Engineer: A phenylalanine on one of the target's strands lies right under the binder's second helix. The target is a CENP-V/GFA domain-containing protein from Aspergillaceae, and its partner is a 66-residue minibinder.

Target sequence: MPTATCACNAVRIEFAEACVCHCLECRKSSGSTHGLNLIVPGVGFLISGNPTAFSYKANSGCRVNRYFCSKCGINLYSDAEGVPVKFVKSGAVDDLVLDECNPNIEFFVRRRPAWQGSITGAEQKDDM

Starting binder: SKMSRKEIARETYRLLDYMIRNGMSSEEASSLAAMGEDRFYRMLDKMSLEEMEEFRESMRRAIENN

Backbone model:
Amino acid sequence: MPTATCACNAVRIEFAEACVCHCLECRKSSGSTHGLNLIVPGVGFLISGNPTAFSYKANSGCRVNRYFCSKCGINLYSDAEGVPVKFVKSGAVDDLVLDECNPNIEFFVRRRPAWQGSITGAEQKDDM
Amino acid sequence: SKMSRKEIARETYRLLDYMIRNGMSSEEASSLAAMGEDRFYRMLDKMSLEEMEEFRESMRRAIENN
């Protein structure tokens, strides 16, 4: 199973699917020019360690929990109330499994920096 | 009356599309939309009927409460 960990190895996650978004919320939550999240089924989602949750109401109207490591500050994943999947930060992934998780779409590409190329094979959406 | 799994799946995707088209965006909603229709349905096929209903209802409530 592909895995993700925080920088200090206090938390570990297993998962399978991917996407990219350039919206401002994703940029701020990732600390990068874009967010890249992996979608993992809630069934069989295994966590070791004790991530800390930050809860808020997203612009979608859903209540979201964002999980991070309180020891080192690494963002790990989020979930949404009633949605039976987890949204794992690709930056927490420890191995080459990301090569198998090619994004098939980029959202909000009008916000992509001009020096940053598009992802080969991915559909390009100005908004969502 | 009682909806079939296919009807629930179609409505769930329709609600996601509605959220996207109406600017009700979030990191989570964007991630789901990025799967595309085929992968979204395959994800739903792995859920129990009760999980699918809860998913649909959660999205419907989010739209109504936004």

How do they meet?

Analyst: That phenylalanine is target F87, covered by binder E28, S31 and L32. Nearby, binder E27 forms a salt bridge with target K89 and hydrogen bonds to target S29 and N37. Helix 1 reaches target M128, helix 3 meets target E17 and V85, and helix 4 runs along the target loops around G61 and G82. All the structures and binding effects here are computed predictions, not laboratory measurements.

Engineer: What does L32F/A62F do in the binder?

Analyst: It is predicted to impair binding. Originally, L32 rests on target F87 and A62 on target G61 and C62, but the variant has no reliable placement. The rings may be too bulky, though neither is tested alone.

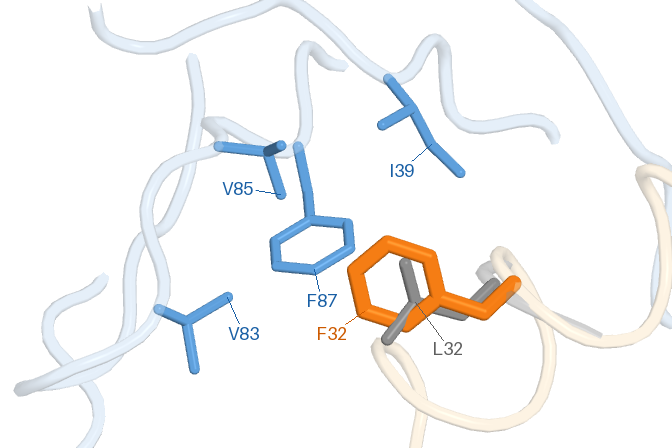
Binder substitution L32F, with the old side chain gray, the new one orange, and target I39, V83, V85 and F87 blue. These views use one predicted model apiece and draw its polar contacts as dashes; only those that persist from model to model count as bonds in the text.

Engineer: And E28M/M43I, again from the starting design?

Analyst: Predicted affinity is lower. Binder E28 hydrogen bonds to target S78 while lying against V64 and F87, and binder M43 touches target V85. The new contacts are uncertain. Methionine would probably forfeit that hydrogen bond, but the branched isoleucine could also contribute.

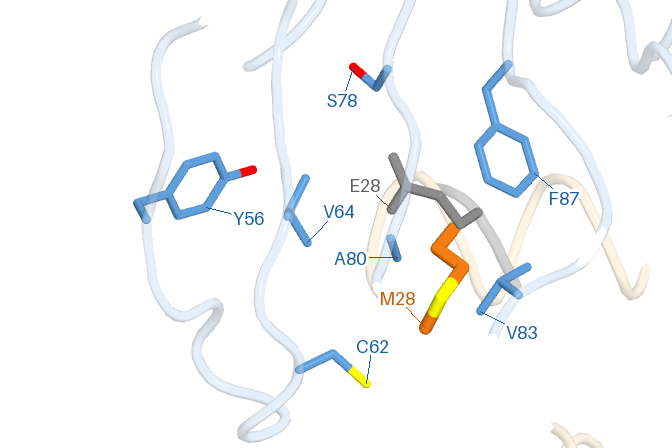
E28M among target V64, S78 and F87.

Engineer: What about E28W/A29L?

Analyst: The modelled interaction gets weaker, with no dependable pose. Tryptophan replaces the carboxylate that bonds to target S78, and leucine enlarges an alanine that only grazes target M128. Lost hydrogen bonding and crowding are both plausible.

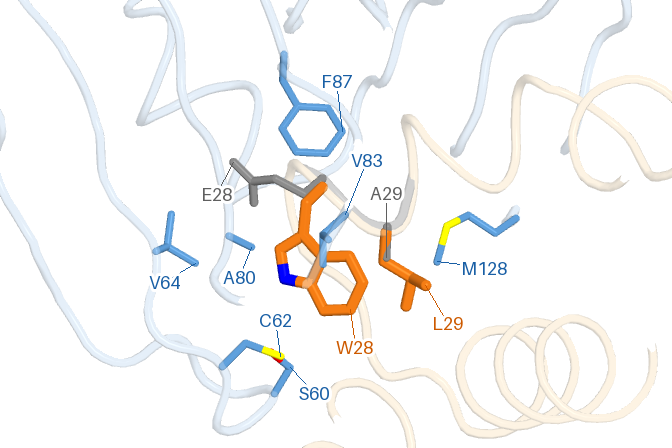
E28W/A29L with target S60, V64, F87 and M128.

Engineer: How does S31R/A34L fare?

Analyst: The pair is computed to be unfavorable. Binder S31 hydrogen bonds to target N37, and binder A34 fits against target C19 and I105. The variant cannot be placed with confidence, perhaps because these helix 2 positions lack room for such large side chains.

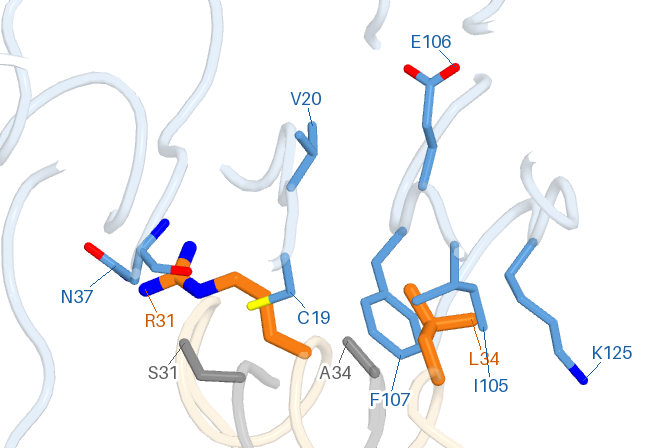
S31R/A34L overlaid on the earlier pose, near target C19, N37, I105 and F107.

Engineer: And S31N/R39A?

Analyst: Predicted affinity increases, making this the best design so far. Binder N31 keeps the hydrogen bond to target N37 and lies against target C19, N37 and F87, so the amide may fill the space better while staying polar. Binder A39 still touches target E17 but gives up the salt bridge. Elsewhere, binder Y13, L16 and D17 gain contact with target M128, while binder M24 and S25 lose some contacts. Both substitutions carry forward, and neither can take sole credit.

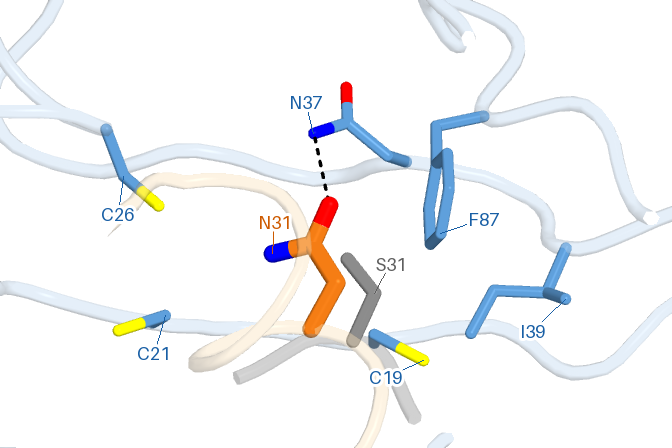
S31N beside target C19, N37, I39 and F87.

Engineer: On that background, what does M47R do?

Analyst: It is predicted to impair binding severely. Binder M47 rests on target P84, whereas the arginine variant has no trustworthy pose. A proline ring offers a nonpolar surface, which probably suits methionine better than a charged group.

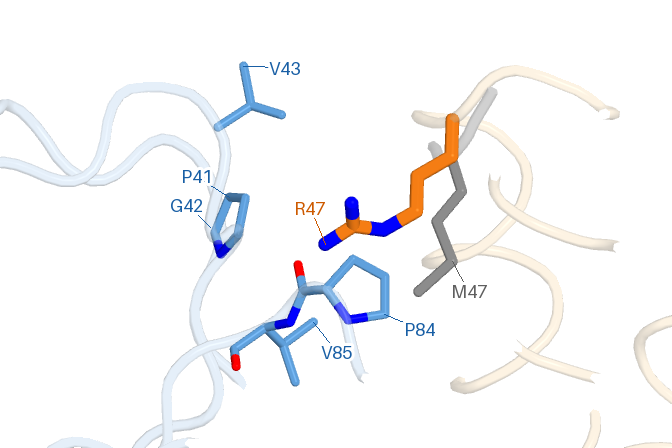
M47R overlaid on the earlier pose, near target P41, V43, P84 and V85.

Engineer: What happens with E51Q?

Analyst: Predicted affinity decreases. Binder E51 brushes target V43 and P84, and glutamine brushes only V43. The substitution removes a charge with little change in size, but such faint contacts do not explain the result.

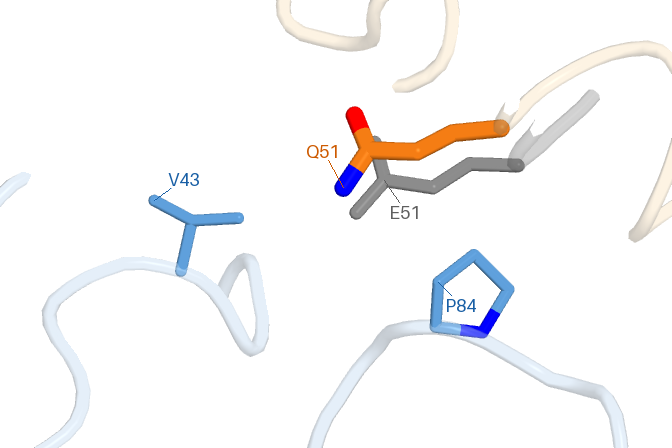
E51Q with target V43 and P84.

Engineer: And Y13S in helix 1?

Analyst: The modelled interaction gets much weaker. Binder Y13 lies against target M128, and with serine the binder's placement becomes uncertain. The ring may be needed to cover that methionine, to support the binder's own fold, or both.

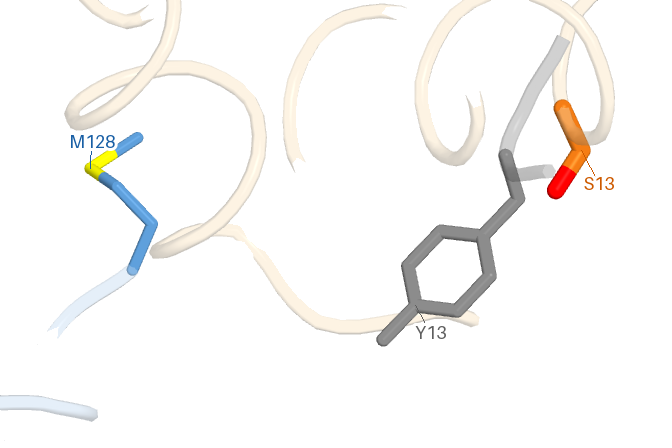
Y13S beside target M128.

Engineer: What comes of L16F/G36I?

Analyst: Predicted affinity is far lower, and no clear pose emerges. Binder L16 also contacts target M128, while binder G36 sits in a loop, just reaching target I105. Phenylalanine might crowd helix 1, or isoleucine might resist a turn that glycine makes easily.

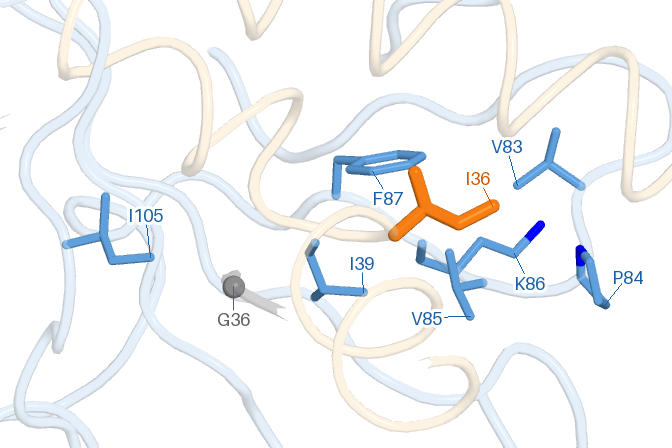
G36I overlaid on the earlier pose, with target I39, V85, F87 and I105.

Engineer: How about I20L?

Analyst: It is predicted to improve binding greatly and joins the best design so far. Leucine actually touches target M128 less than isoleucine does. Elsewhere, binder M24, M43 and K46 gain contacts with target S60, E17 and P41, respectively, while binder N66 loses its bond to the target N59 backbone. Leucine generally suits helices better and may let the binder settle differently; the local contact alone does not explain the gain.

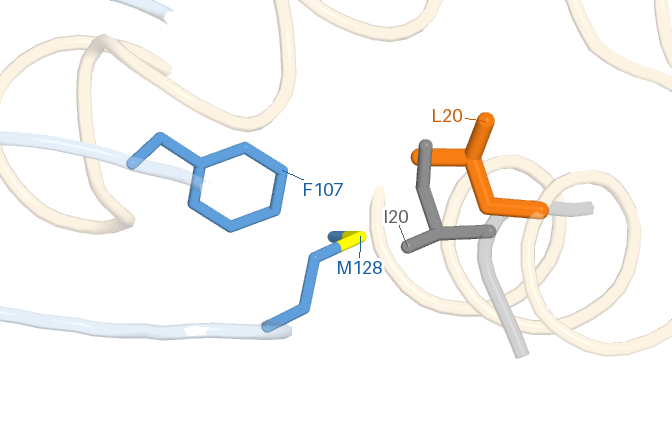
I20L near target F107 and M128.

Engineer: With L20 in place, what does A62M do?

Analyst: It is computed to be strongly unfavorable. Alanine skims target S60 and C62, and methionine makes fuller contact with C62. However, binder M43 loses target E17, I39 and P41, suggesting that bulk on helix 4 shifts helix 3 off its patch.

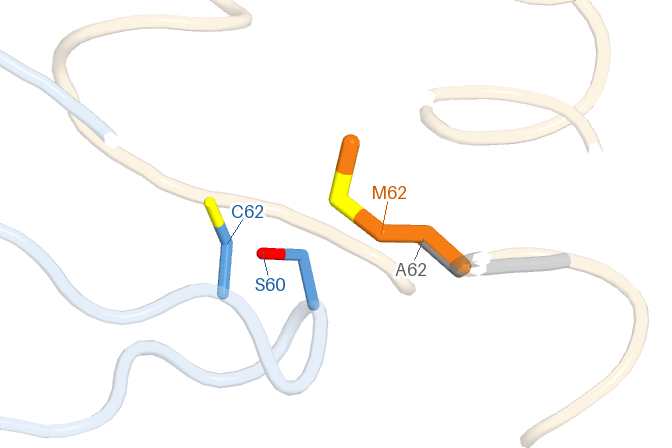
A62M beside target S60 and C62.

Engineer: And N66Q, at the binder's end?

Analyst: Predicted affinity decreases sharply. Asparagine hydrogen bonds to the backbone of target S60, whereas glutamine only grazes that loop. Binder M43 and K46 also lose target E17 and P41, respectively. The extra methylene may put the amide out of register.

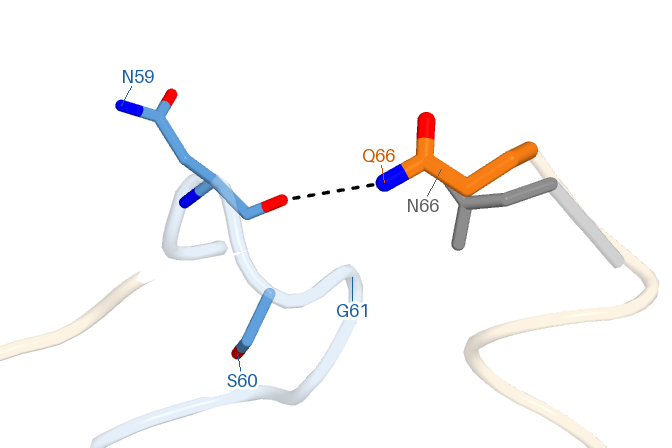
N66Q with target N59, S60 and G61.

Engineer: What about M43W/K46M in helix 3?

Analyst: The modelled interaction gets far weaker. Binder M43 nestles among target F15, E17, I39, V40, P41 and V85, with binder K46 against target F15 and P41. The variant's contacts cannot be read reliably. A rigid indole may not fit where flexible methionine does, though losing the lysine could matter too.

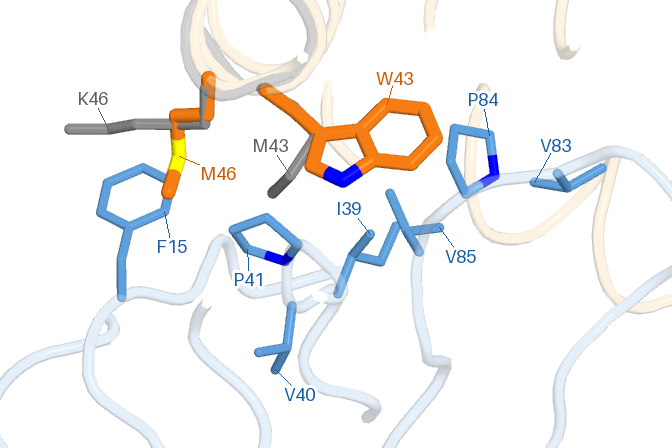
M43W/K46M overlaid on the earlier pose, near target F15, I39, P41 and V85.

Engineer: How does E28S/R42E turn out?

Analyst: Predicted affinity is much lower, with no convincing pose. Serine is probably too short to reproduce the contacts of binder E28 with target V64, S78 and F87. Binder R42 forms a salt bridge with target E17, so reversing its charge could turn attraction into repulsion. Either change might be responsible.

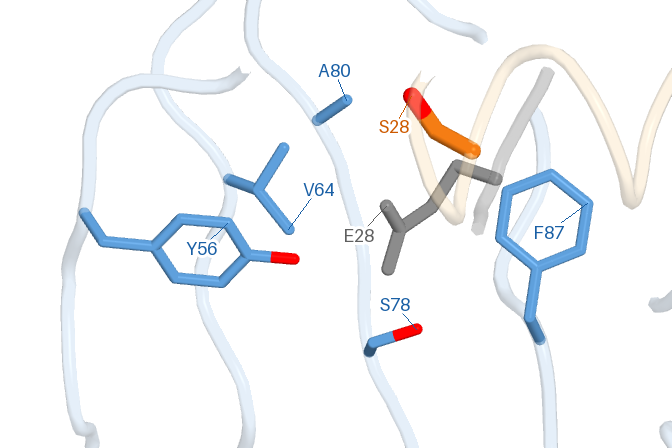
E28S among target Y56, V64, S78 and F87.

Engineer: And S30L by itself?

Analyst: It is predicted to impair binding substantially. Serine lightly touches the area around target C21 and F107, while leucine presses against target C21, F107, F108 and M128. Meanwhile, binder Y13, L16 and D17 all lose target M128. Leucine seems to gain its contacts at the expense of helix 1.

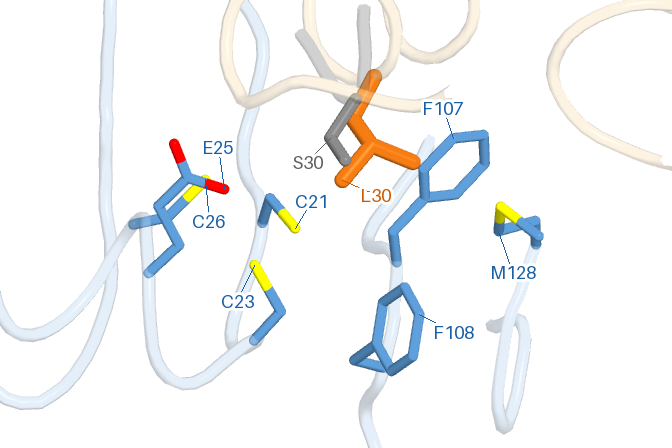
S30L with target C21, F107, F108 and M128.

Engineer: What does E54M/S58A do in helix 4?

Analyst: Predicted affinity is higher, and both substitutions enter the best design so far. Binder M54 settles on target G82, which glutamate hardly reaches. Binder A58 stays against that glycine without serine's hydrogen bond to its backbone. Binder M19, L20 and A62 also gain contact with target S60, M128 and G61, respectively. Nonpolar, helix-favoring residues may sit well against a glycine loop, but their separate contributions are unknown.

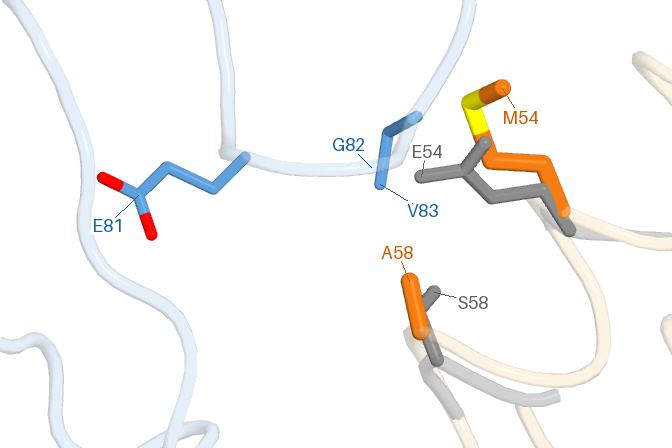
E54M/S58A beside target E81, G82 and V83.

Engineer: From there, what about S26D/S30L?

Analyst: The pair is computed to be highly unfavorable. Binder S26 bonds through its backbone to target E25; aspartate instead contacts target A58 and hydrogen bonds to target S60. Leucine reaches target F107, F108 and M128, and binder Y13, L16 and D17 again lose that methionine. This echoes S30L alone, making leucine the likelier cause.

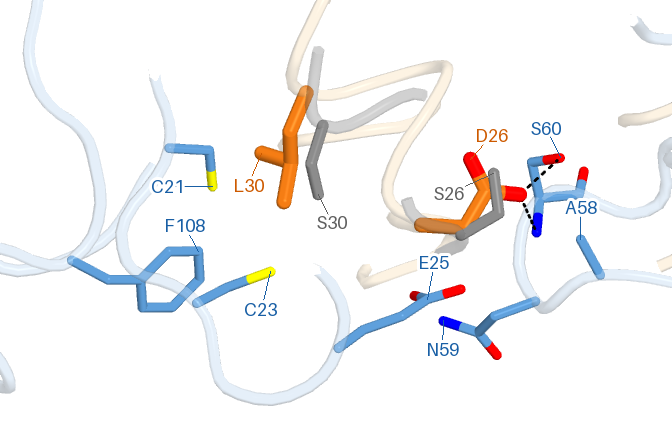
S26D/S30L with target E25, A58, S60 and F108.

Engineer: And S30L/A62M?

Analyst: Predicted affinity decreases steeply. Binder L30 replaces serine's light touches with packing against target C21, F108 and M128, while binder position 62 moves from target G61 to C62. The same helix 1 contacts disappear, and binder E27 approaches the like-charged target E25. Each substitution is also unfavorable alone in an earlier design.

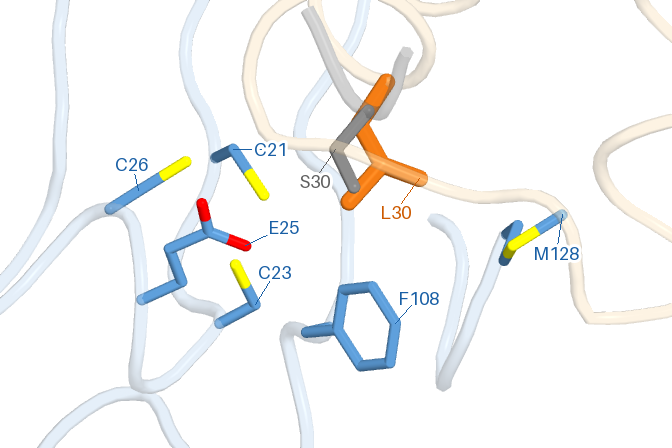
S30L near target C21, E25, F108 and M128.

Engineer: How does S26D/A29I compare?

Analyst: Predicted affinity is about the same, so the pair is not kept. Binder D26 trades the backbone bond to target E25 for contact with target A58 and a hydrogen bond to S60. Binder I29 also reaches target S60, where alanine has no steady contact. However, binder M24, S25 and N66 lose interactions with that serine, so gains and losses may cancel.

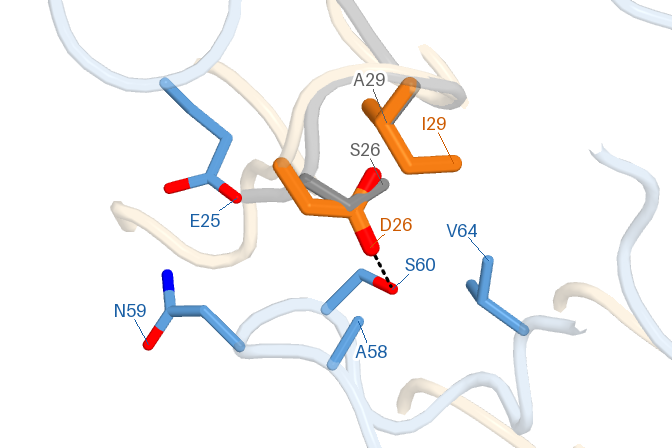
S26D/A29I beside target E25, A58, N59 and S60.

Engineer: Which design is best overall?

Analyst: The one carrying I20L/S31N/R39A/E54M/S58A. Its predicted affinity is far higher than the starting design's, and its interface is modelled with confidence.

Final binder: SKMSRKEIARETYRLLDYMLRNGMSSEEASNLAAMGEDAFYRMLDKMSLEEMEMFREAMRRAIENN

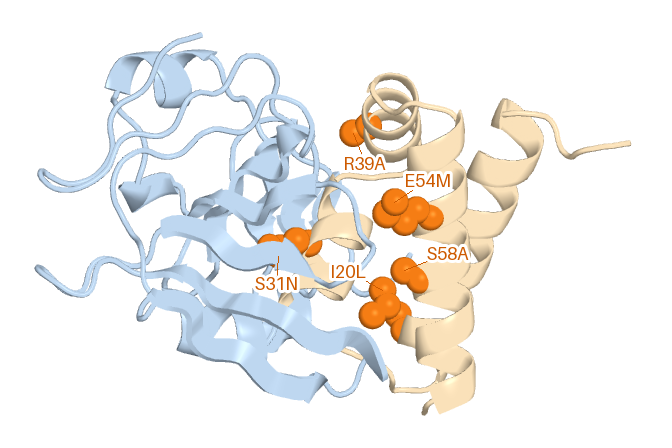
The whole final complex, with the target pale blue, the binder pale orange and side chains that differ from the start as orange spheres.

Engineer: So what does this target want from a binder?

Analyst: The predictions favor a polar center on helix 2. Binder E27 pairs with target K89, though it is never varied. Binder E28 bonds to target S78, and every design replacing it has lower predicted affinity, always alongside a second substitution. A compact amide at binder position 31 meets target N37, while binder L32 covers target F87.

Around that center, they favor mostly nonpolar packing: binder Y13, L16 and L20 around target M128, flexible binder M43 by target I39 and P41, binder M47 on target P84, and binder M54 and A58 against target G82. At the edges, binder R42 supplies a positive charge for target E17, and binder N66 a short amide for the backbone around target S60.

The predictions argue against bulk at binder positions 30 and 62, arginine at 47, serine at 13, and glutamine at 51 or 66. Above all, they disfavor a larger side chain that gains local contact while helix 1 or helix 3 loses its hold on the target.